The target is an AraC family transcriptional regulator from Paenibacillus.

Target sequence: MSQSSEPRQDISLLFAGHARHSKAMTLVIPDLKHYLVRIQLEGSGHAWLDGGYQELKPGDLLMLAPGEYYDLKIGYRNPDASDPLRKVHSLDYYMILNGPWVEQWWAKQERPGKSAIGIDDHLLSLWREIMQEQRLFGSIKVNDIVKHLTFAFFGMLGRTLTERTHPSFLNMNRTAQLAHSIKQYVEVHATEPFSLQDAADSVQLSVSRASHVFKETFQQSIMDYAIQVRITLACERILHGYMPLEQIAEMCGFQSYTYFYRTFKNRMGLSPRQFRDQRQLSAES

Starting binder: MSFADLFSENLEALAEIAKEKGWTSVVIKKIDDDRALAVSDKGEEIEVPIELYRILSGATLKFEK

Structure prediction before any mutation:
Amino acid sequence: MSQSSEPRQDISLLFAGHARHSKAMTLVIPDLKHYLVRIQLEGSGHAWLDGGYQELKPGDLLMLAPGEYYDLKIGYRNPDASDPLRKVHSLDYYMILNGPWVEQWWAKQERPGKSAIGIDDHLLSLWREIMQEQRLFGSIKVNDIVKHLTFAFFGMLGRTLTERTHPSFLNMNRTAQLAHSIKQYVEVHATEPFSLQDAADSVQLSVSRASHVFKETFQQSIMDYAIQVRITLACERILHGYMPLEQIAEMCGFQSYTYFYRTFKNRMGLSPRQFRDQRQLSAES
Amino acid sequence: MSFADLFSENLEALAEIAKEKGWTSVVIKKIDDDRALAVSDKGEEIEVPIELYRILSGATLKFEK
């Protein structure tokens, strides 16, 4: 009757956090001692993978295990040279953890070190809850809420990885493949001005055809999805900084604060100010 | 201070100190079970939280001037 094993549920979350970079930086850890999970949210960076630097774009997940080489460059025009950019902007979330539970979970994943999983509000919401709970109440070994949130996070991440990298998914009908390519284009470009024509051109389709395949597959329009991505990124900026809300709206691709306010309230159920205030009240209690 | 805030703030603080002092790299070393140091390429040292060592032991952080 004892189905649960205490060693199987032993997980140690060392650190869950975010990093914002405004200057060029290189981090090298030649021999990781922990599991690392990192998602690029804004801007880009480069990580050493499979014998070379690979770009990390918004929505790219990095997964590295103990014993592996971690070499991260943020803010370089050419990562193979000491050629820093003058203006640097990067935002990422990360987790650092150990324990037999994550070891077993990790062993079940068939994935490269980098996976393009996209900007997923549900996954990011769990990441935020873990960071907030850890900030208020300490490490996972003394906090059951952090432990259970972390289990839920990896359950959801595993589902996402299976859906994004499964061979039968990649070999599904052409319409679905094109729709997923459009989705990735939107995730990369949502905070920049882009048109339906730009998205359609990315997959070499007419606007009419691109709109059709996307809606057939995802049951929403391309621009509606773009707005969803923008709102998700706005939430991240509100939670991780003190930037004026008007500036956040502009940086997330909204043409006016009035439109941002109405869209945010419609999607989130509360105003951008209320969302920020809720964060501050929760952090102070 | 939370773990998440501590890590982000300490990396930014190290970068600012590195710019001011002309440091191009630091390595995080342990003093004892409760204390750690960031040791620069110029041999200068500053105390950092032990949690930074637990995360970054063996790490080299490099900065541009």

Every structure and every effect on binding described here is a computational prediction, not a measurement.

## Design 1

Binder F3 rests against target F15, and binder L56 against target L27. How does F3→Y/L56→Y fare compared with the starting binder, our first parent sequence?

Prediction: About equally, so the parent sequence stays. Binder Y3 leaves target F15 and only grazes target R135, while binder Y56 still meets target L27. Both positions seem to tolerate tyrosine.

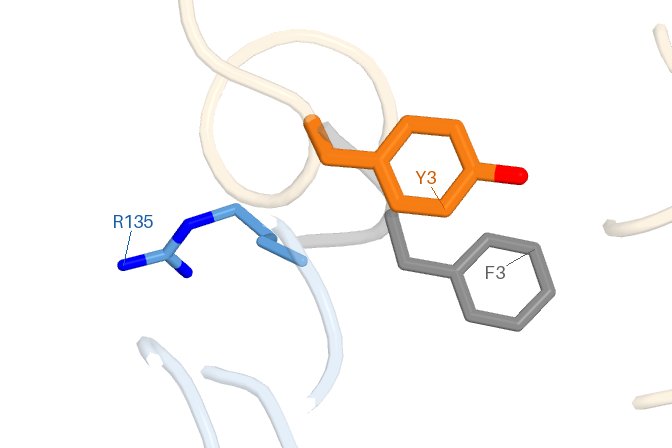
F3→Y near target R135, with the old side chain gray, the new one orange and the target blue. Throughout, dashed lines are the polar contacts of just the one model drawn; the text goes by what most predictions agree on, which may be fewer bonds.

## Design 2

Binder I55, in helix 2, sits against target F15 and I96, while binder T60 pairs its backbone with target V28. Is I55→T/T60→L worth synthesizing for tighter binding?

Prediction: No, it probably binds worse. No reliable pose emerges. Small, polar threonine may cover the hydrophobic patch poorly, though either edit could be responsible.

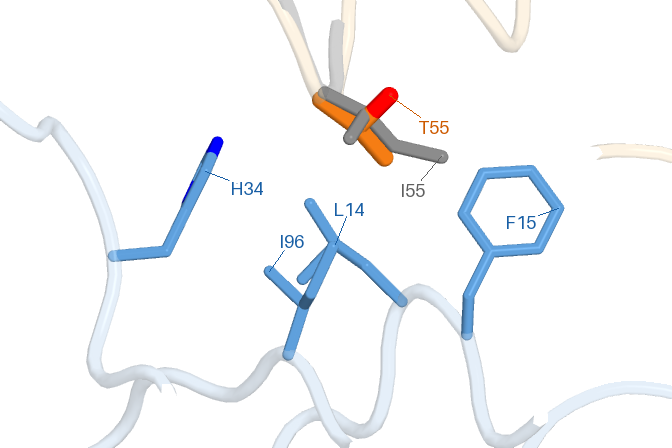
I55→T with target L14, F15, H34 and I96.

## Design 3

Binder E16 forms a salt bridge with target K23, and binder S57 brushes target I29 and K33. Binder E64 hydrogen-bonds to target Y76 and S82 and lies against P84. In which direction does E16→W/S57→P/E64→N push binding?

Prediction: Upward, and this becomes the parent sequence. Binder P57 settles against target K33, W16 finds no steady partner, and N64 keeps target Y76 and P84 but loses S82. The pose shifts, bringing binder D5 to target H18 and taking binder F3 off target F15. Proline may help by stiffening its loop, but its contribution is not isolated.

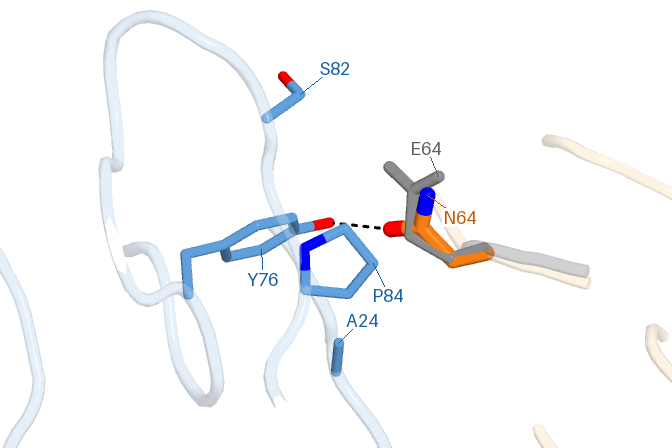
E64→N with target Y76, S82 and P84.

## Design 4

Binder N10 has no lasting target contact, and binder E51 only skims target S139. Would N10→G/E51→D be a step backward?

Prediction: Yes, binding worsens sharply, with no dependable pose. The old contacts do not explain this; flexible glycine may destabilize helix 1.

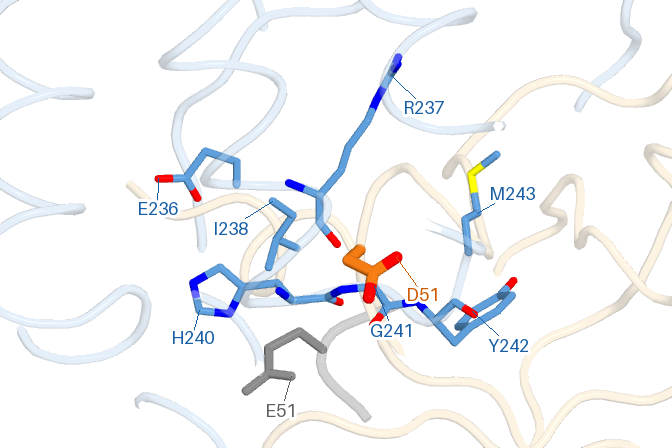
E51→D overlaid on the earlier pose, with target R237, H240 and Y242.

## Design 5

Binder S8 touches target A19 and hydrogen-bonds to the backbone of target R20, while binder N10 has no steady partner. How does S8→Q/N10→S compare with the parent sequence?

Prediction: It fares far worse, and its placement is uncertain. Glutamine may be too long for a spot where serine reaches the target backbone.

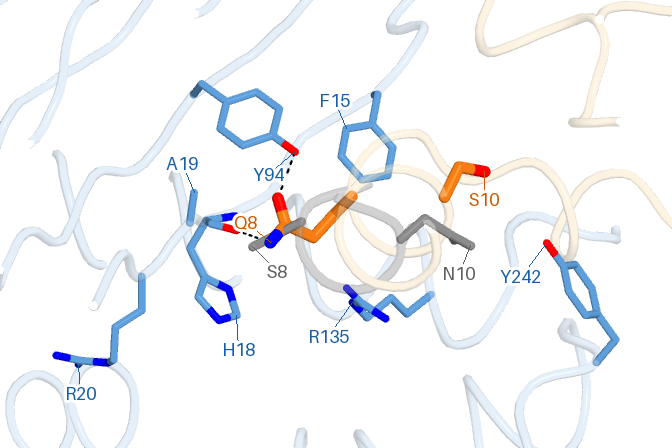
S8→Q/N10→S with target H18, A19 and R20.

## Design 6

Binder E12 lies against target H21 and hydrogen-bonds to target S22; binder W16 makes no stable contact. If the goal is tighter binding, is E12→A/W16→L worth making?

Prediction: No, it probably binds much worse. There is no trustworthy pose, but alanine's side chain cannot hydrogen-bond, so losing that link is a plausible cause.

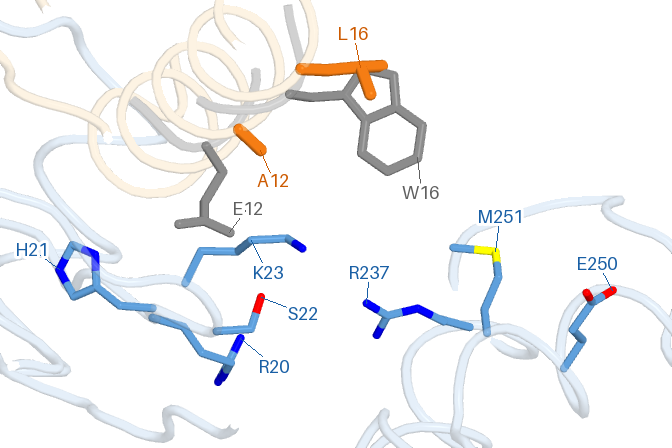
E12→A/W16→L with target H21, S22 and K23.

## Design 7

Binder F7 covers target F15 and Y94, and binder S8 engages target A19 and R20. Which way does F7→E/S8→D move binding?

Prediction: Steeply downward, leaving no clear pose. Two carboxylates are probably costly to bury where an aromatic ring and a small hydroxyl fit.

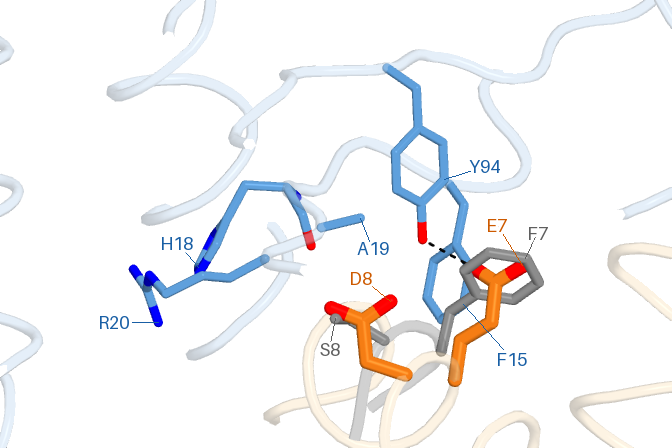
F7→E/S8→D with target F15, A19, R20 and Y94.

## Design 8

Binder F3 now leans on target Q132, while binder L14 has no regular target contact. Would F3→I/L14→P set this binder back?

Prediction: Yes, by a long way, and no convincing pose remains. Proline lacks the backbone NH that a helix relies on, so it may disrupt helix 1.

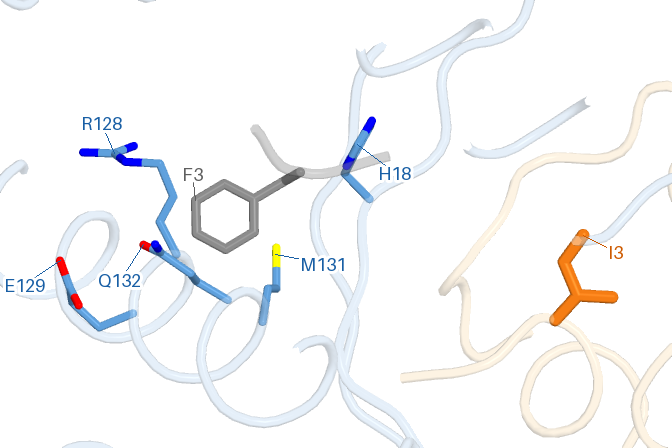
F3→I overlaid on the earlier pose, with target H18, M131 and Q132.

## Design 9

Binder F3 touches target Q132, and binder D5 hydrogen-bonds to target Y94 and the backbone of target H18. Binder E47, in strand 3, has no steady target contact. How does F3→I/D5→E/E47→P fare against the parent sequence?

Prediction: Far worse, with the pose unresolved. Longer glutamate may misplace the hydrogen bonds, or proline may distort the strand; the three edits cannot be separated.

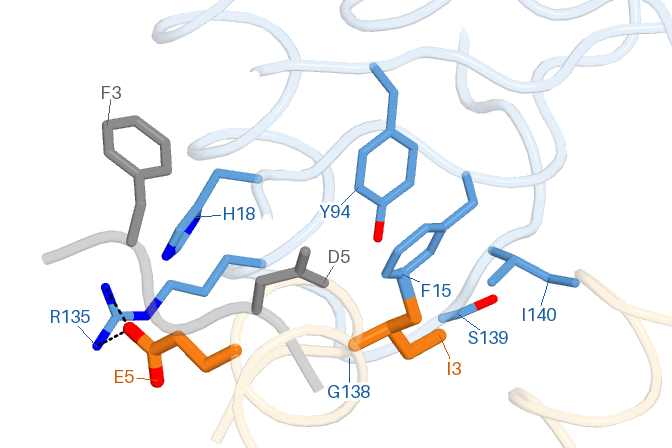
F3→I/D5→E with target F15, H18, Y94 and R135.

## Design 10

Binder F7 contacts target F15 and Y94, binder G58 grazes target V28 and P30, and binder K62 pairs backbones with target T26. Is F7→Y/G58→D/K62→L worth synthesizing for a tighter grip?

Prediction: No, it probably binds far worse. Binder Y7 meets target A19 and Y94, D58 has no steady partner, and L62 keeps its pairing and rests on target T26. Binder E12 loses its bond to target S22, and binder F63 leaves target M25. Those losses may contribute, as may replacing a flexible glycine.

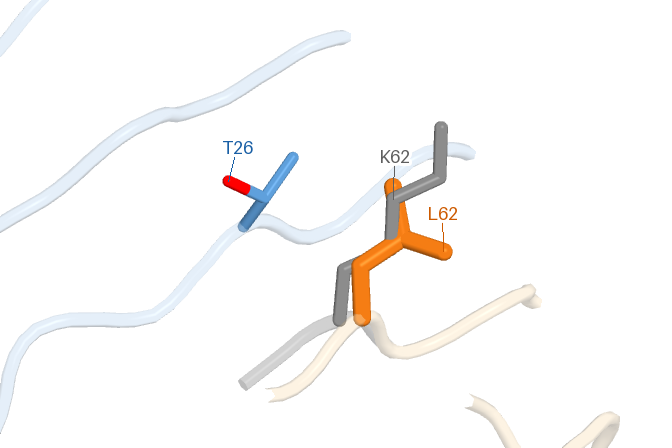
K62→L beside target T26.

## Design 11

Binder W16 still lacks a steady partner, and binder K62 holds target T26 through its backbone. In which direction does W16→D/K62→T push binding?

Prediction: Upward, and both edits enter the parent sequence. Binder D16 forms a salt bridge with target K23, and binder T62 keeps the backbone pairing. Binder K19 no longer sits near the like-charged target K23, and binder F7 gains target A19, although binder D5 loses its bond to target H18. Better charge matching and threonine's preference for strands could both help.

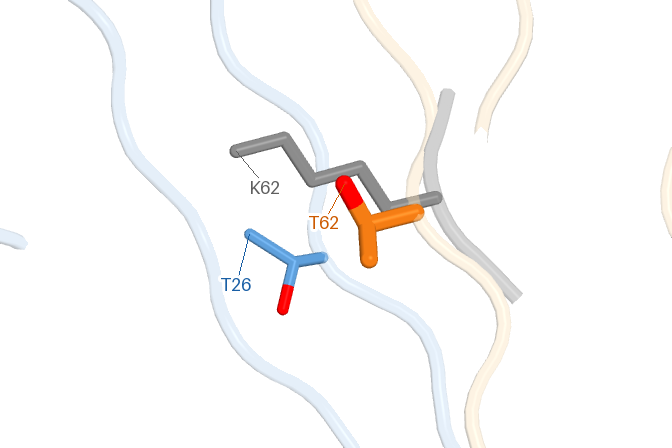
K62→T beside target T26.

## Design 12

Binder R54 rests on target F15, and binder N64 on target Y76 and P84. Would R54→Q/N64→E be a step backward?

Prediction: No, a step forward, giving a new parent sequence. Binder Q54 stays on target F15, while the restored E64 regains hydrogen bonds to target Y76 and S82. Glutamate's reach probably suits those hydroxyls, though removing arginine's charge may also matter.

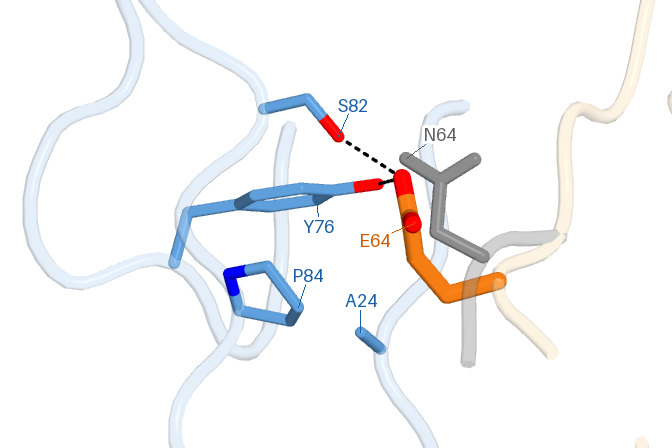
N64→E with target Y76, S82 and P84.

## Design 13

Binder I55 covers target F15 and I96, and binder T60 pairs with the backbone of target V28. How does I55→Q/T60→I compare with the parent sequence?

Prediction: It fares far worse. Binder I60 preserves the pairing, while Q55 keeps target F15 but trades I96 for a hydrogen bond to target Y94. The pose shifts: binder E51 and Q54 leave target F15, and binder P57 leaves target K33. The new bond apparently cannot repay the lost packing.

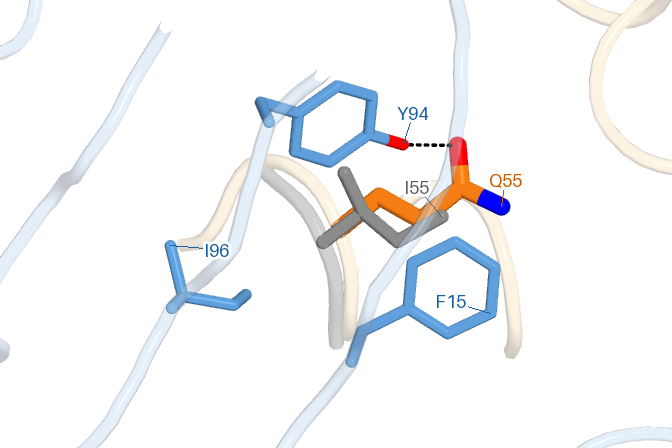
I55→Q with target F15, Y94 and I96.

## Design 14

Binder S8 bonds to the backbone of target R20, binder L56 touches target L27, and binder G58 skims target V28 and P30. Does S8→D/L56→W/G58→L merit synthesis for tighter binding?

Prediction: No, it probably binds much worse. Binder W56 spreads over target L27, I29, Y94 and I96, and binder L58 just brushes target V28. Binder D8 loses the hydrogen bond, and target F15 exchanges binder E51 and Q54 for F3 and A4. The lost bond and rearranged packing may outweigh tryptophan's broader contact.

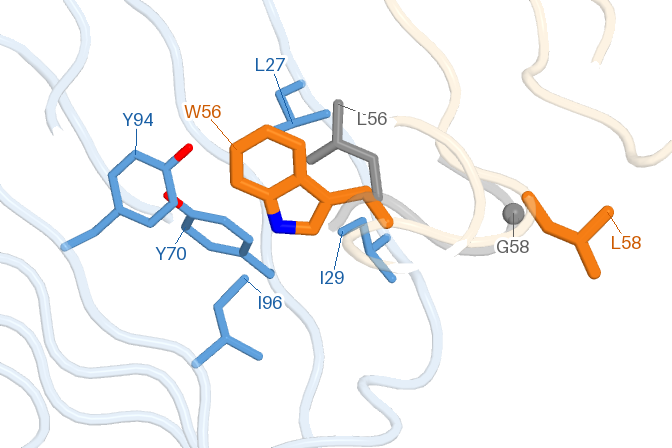
L56→W/G58→L with target L27, I29, Y94 and I96.

## Design 15

Binder I55 sits on target F15 and I96, while binder E64 bonds to target Y76 and S82 and touches P84. Where does I55→Q/E64→N send binding?

Prediction: Far downward. Binder Q55 again swaps target I96 for Y94, and binder N64 retains only target P84. Binder E51 and Q54 leave target F15, and binder D5 loses its salt bridge to target R135. Both edited sites appear weakened.

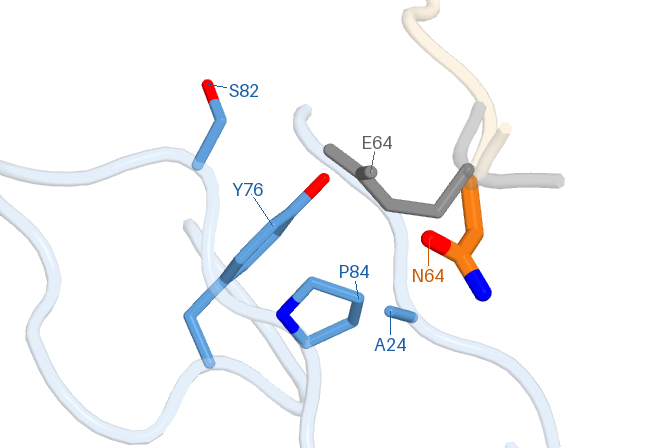
E64→N with target A24, Y76, S82 and P84.

## Design 16

Binder F3 only grazes target F15, while binder I55 fits against target F15 and I96. Would F3→I/I55→Q be a step backward?

Prediction: Yes, binding worsens greatly. Binder I3 has no steady contact, and Q55 bonds to target Y94 but loses I96. Binder E51, Q54 and P57 lose packing as in design 13. The recurring pattern implicates glutamine at 55, although it never appears alone.

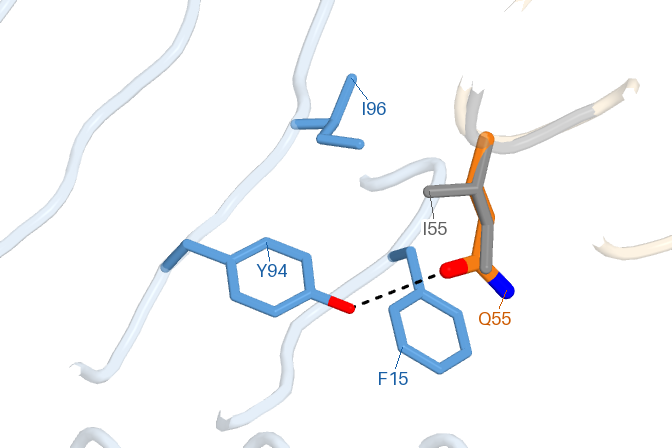
I55→Q beside target F15, Y94 and I96.

## What the target wants

Design 12 is the best overall, with predicted binding far better than the start. Its net edits are E16→D/R54→Q/S57→P/K62→T.

Final binder: MSFADLFSENLEALADIAKEKGWTSVVIKKIDDDRALAVSDKGEEIEVPIELYQILPGATLTFEK

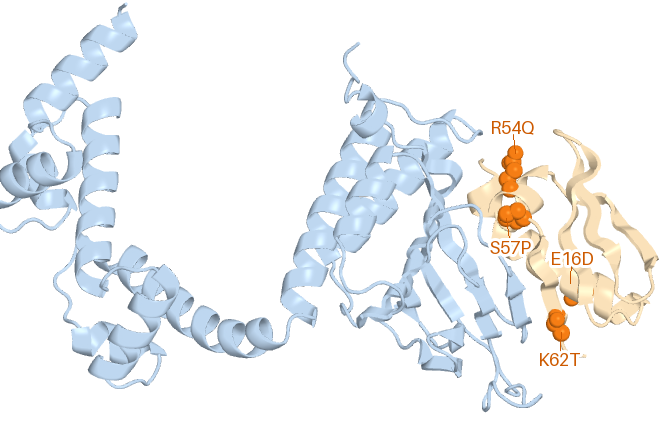
The final complex, with the target pale blue, the binder pale orange and side chains that differ from the start as orange spheres.

The predictions favor hydrophobic side chains over the target's strands: binder I55 on target F15 and I96, binder F7 on target A19 and Y94, and binder L56 and L61 on target L27. Binder positions 60 and 62 pair backbones with target V28 and T26, and threonine suits both. Proline at 57 and neutral glutamine at 54 each accompany a predicted gain.

Around this core, they favor a small hydrogen-bonding serine at binder position 8 and well-placed acids: D5 for target R135, E12 for target S22 and K23, D16 for target K23, and E64 for target Y76 and S82.

They disfavor polar residues at binder position 55, charge at 7, larger or charged residues at 8, replacing G58, and glycine or proline within helix 1. Because every design combines edits, each of these preferences remains an inference.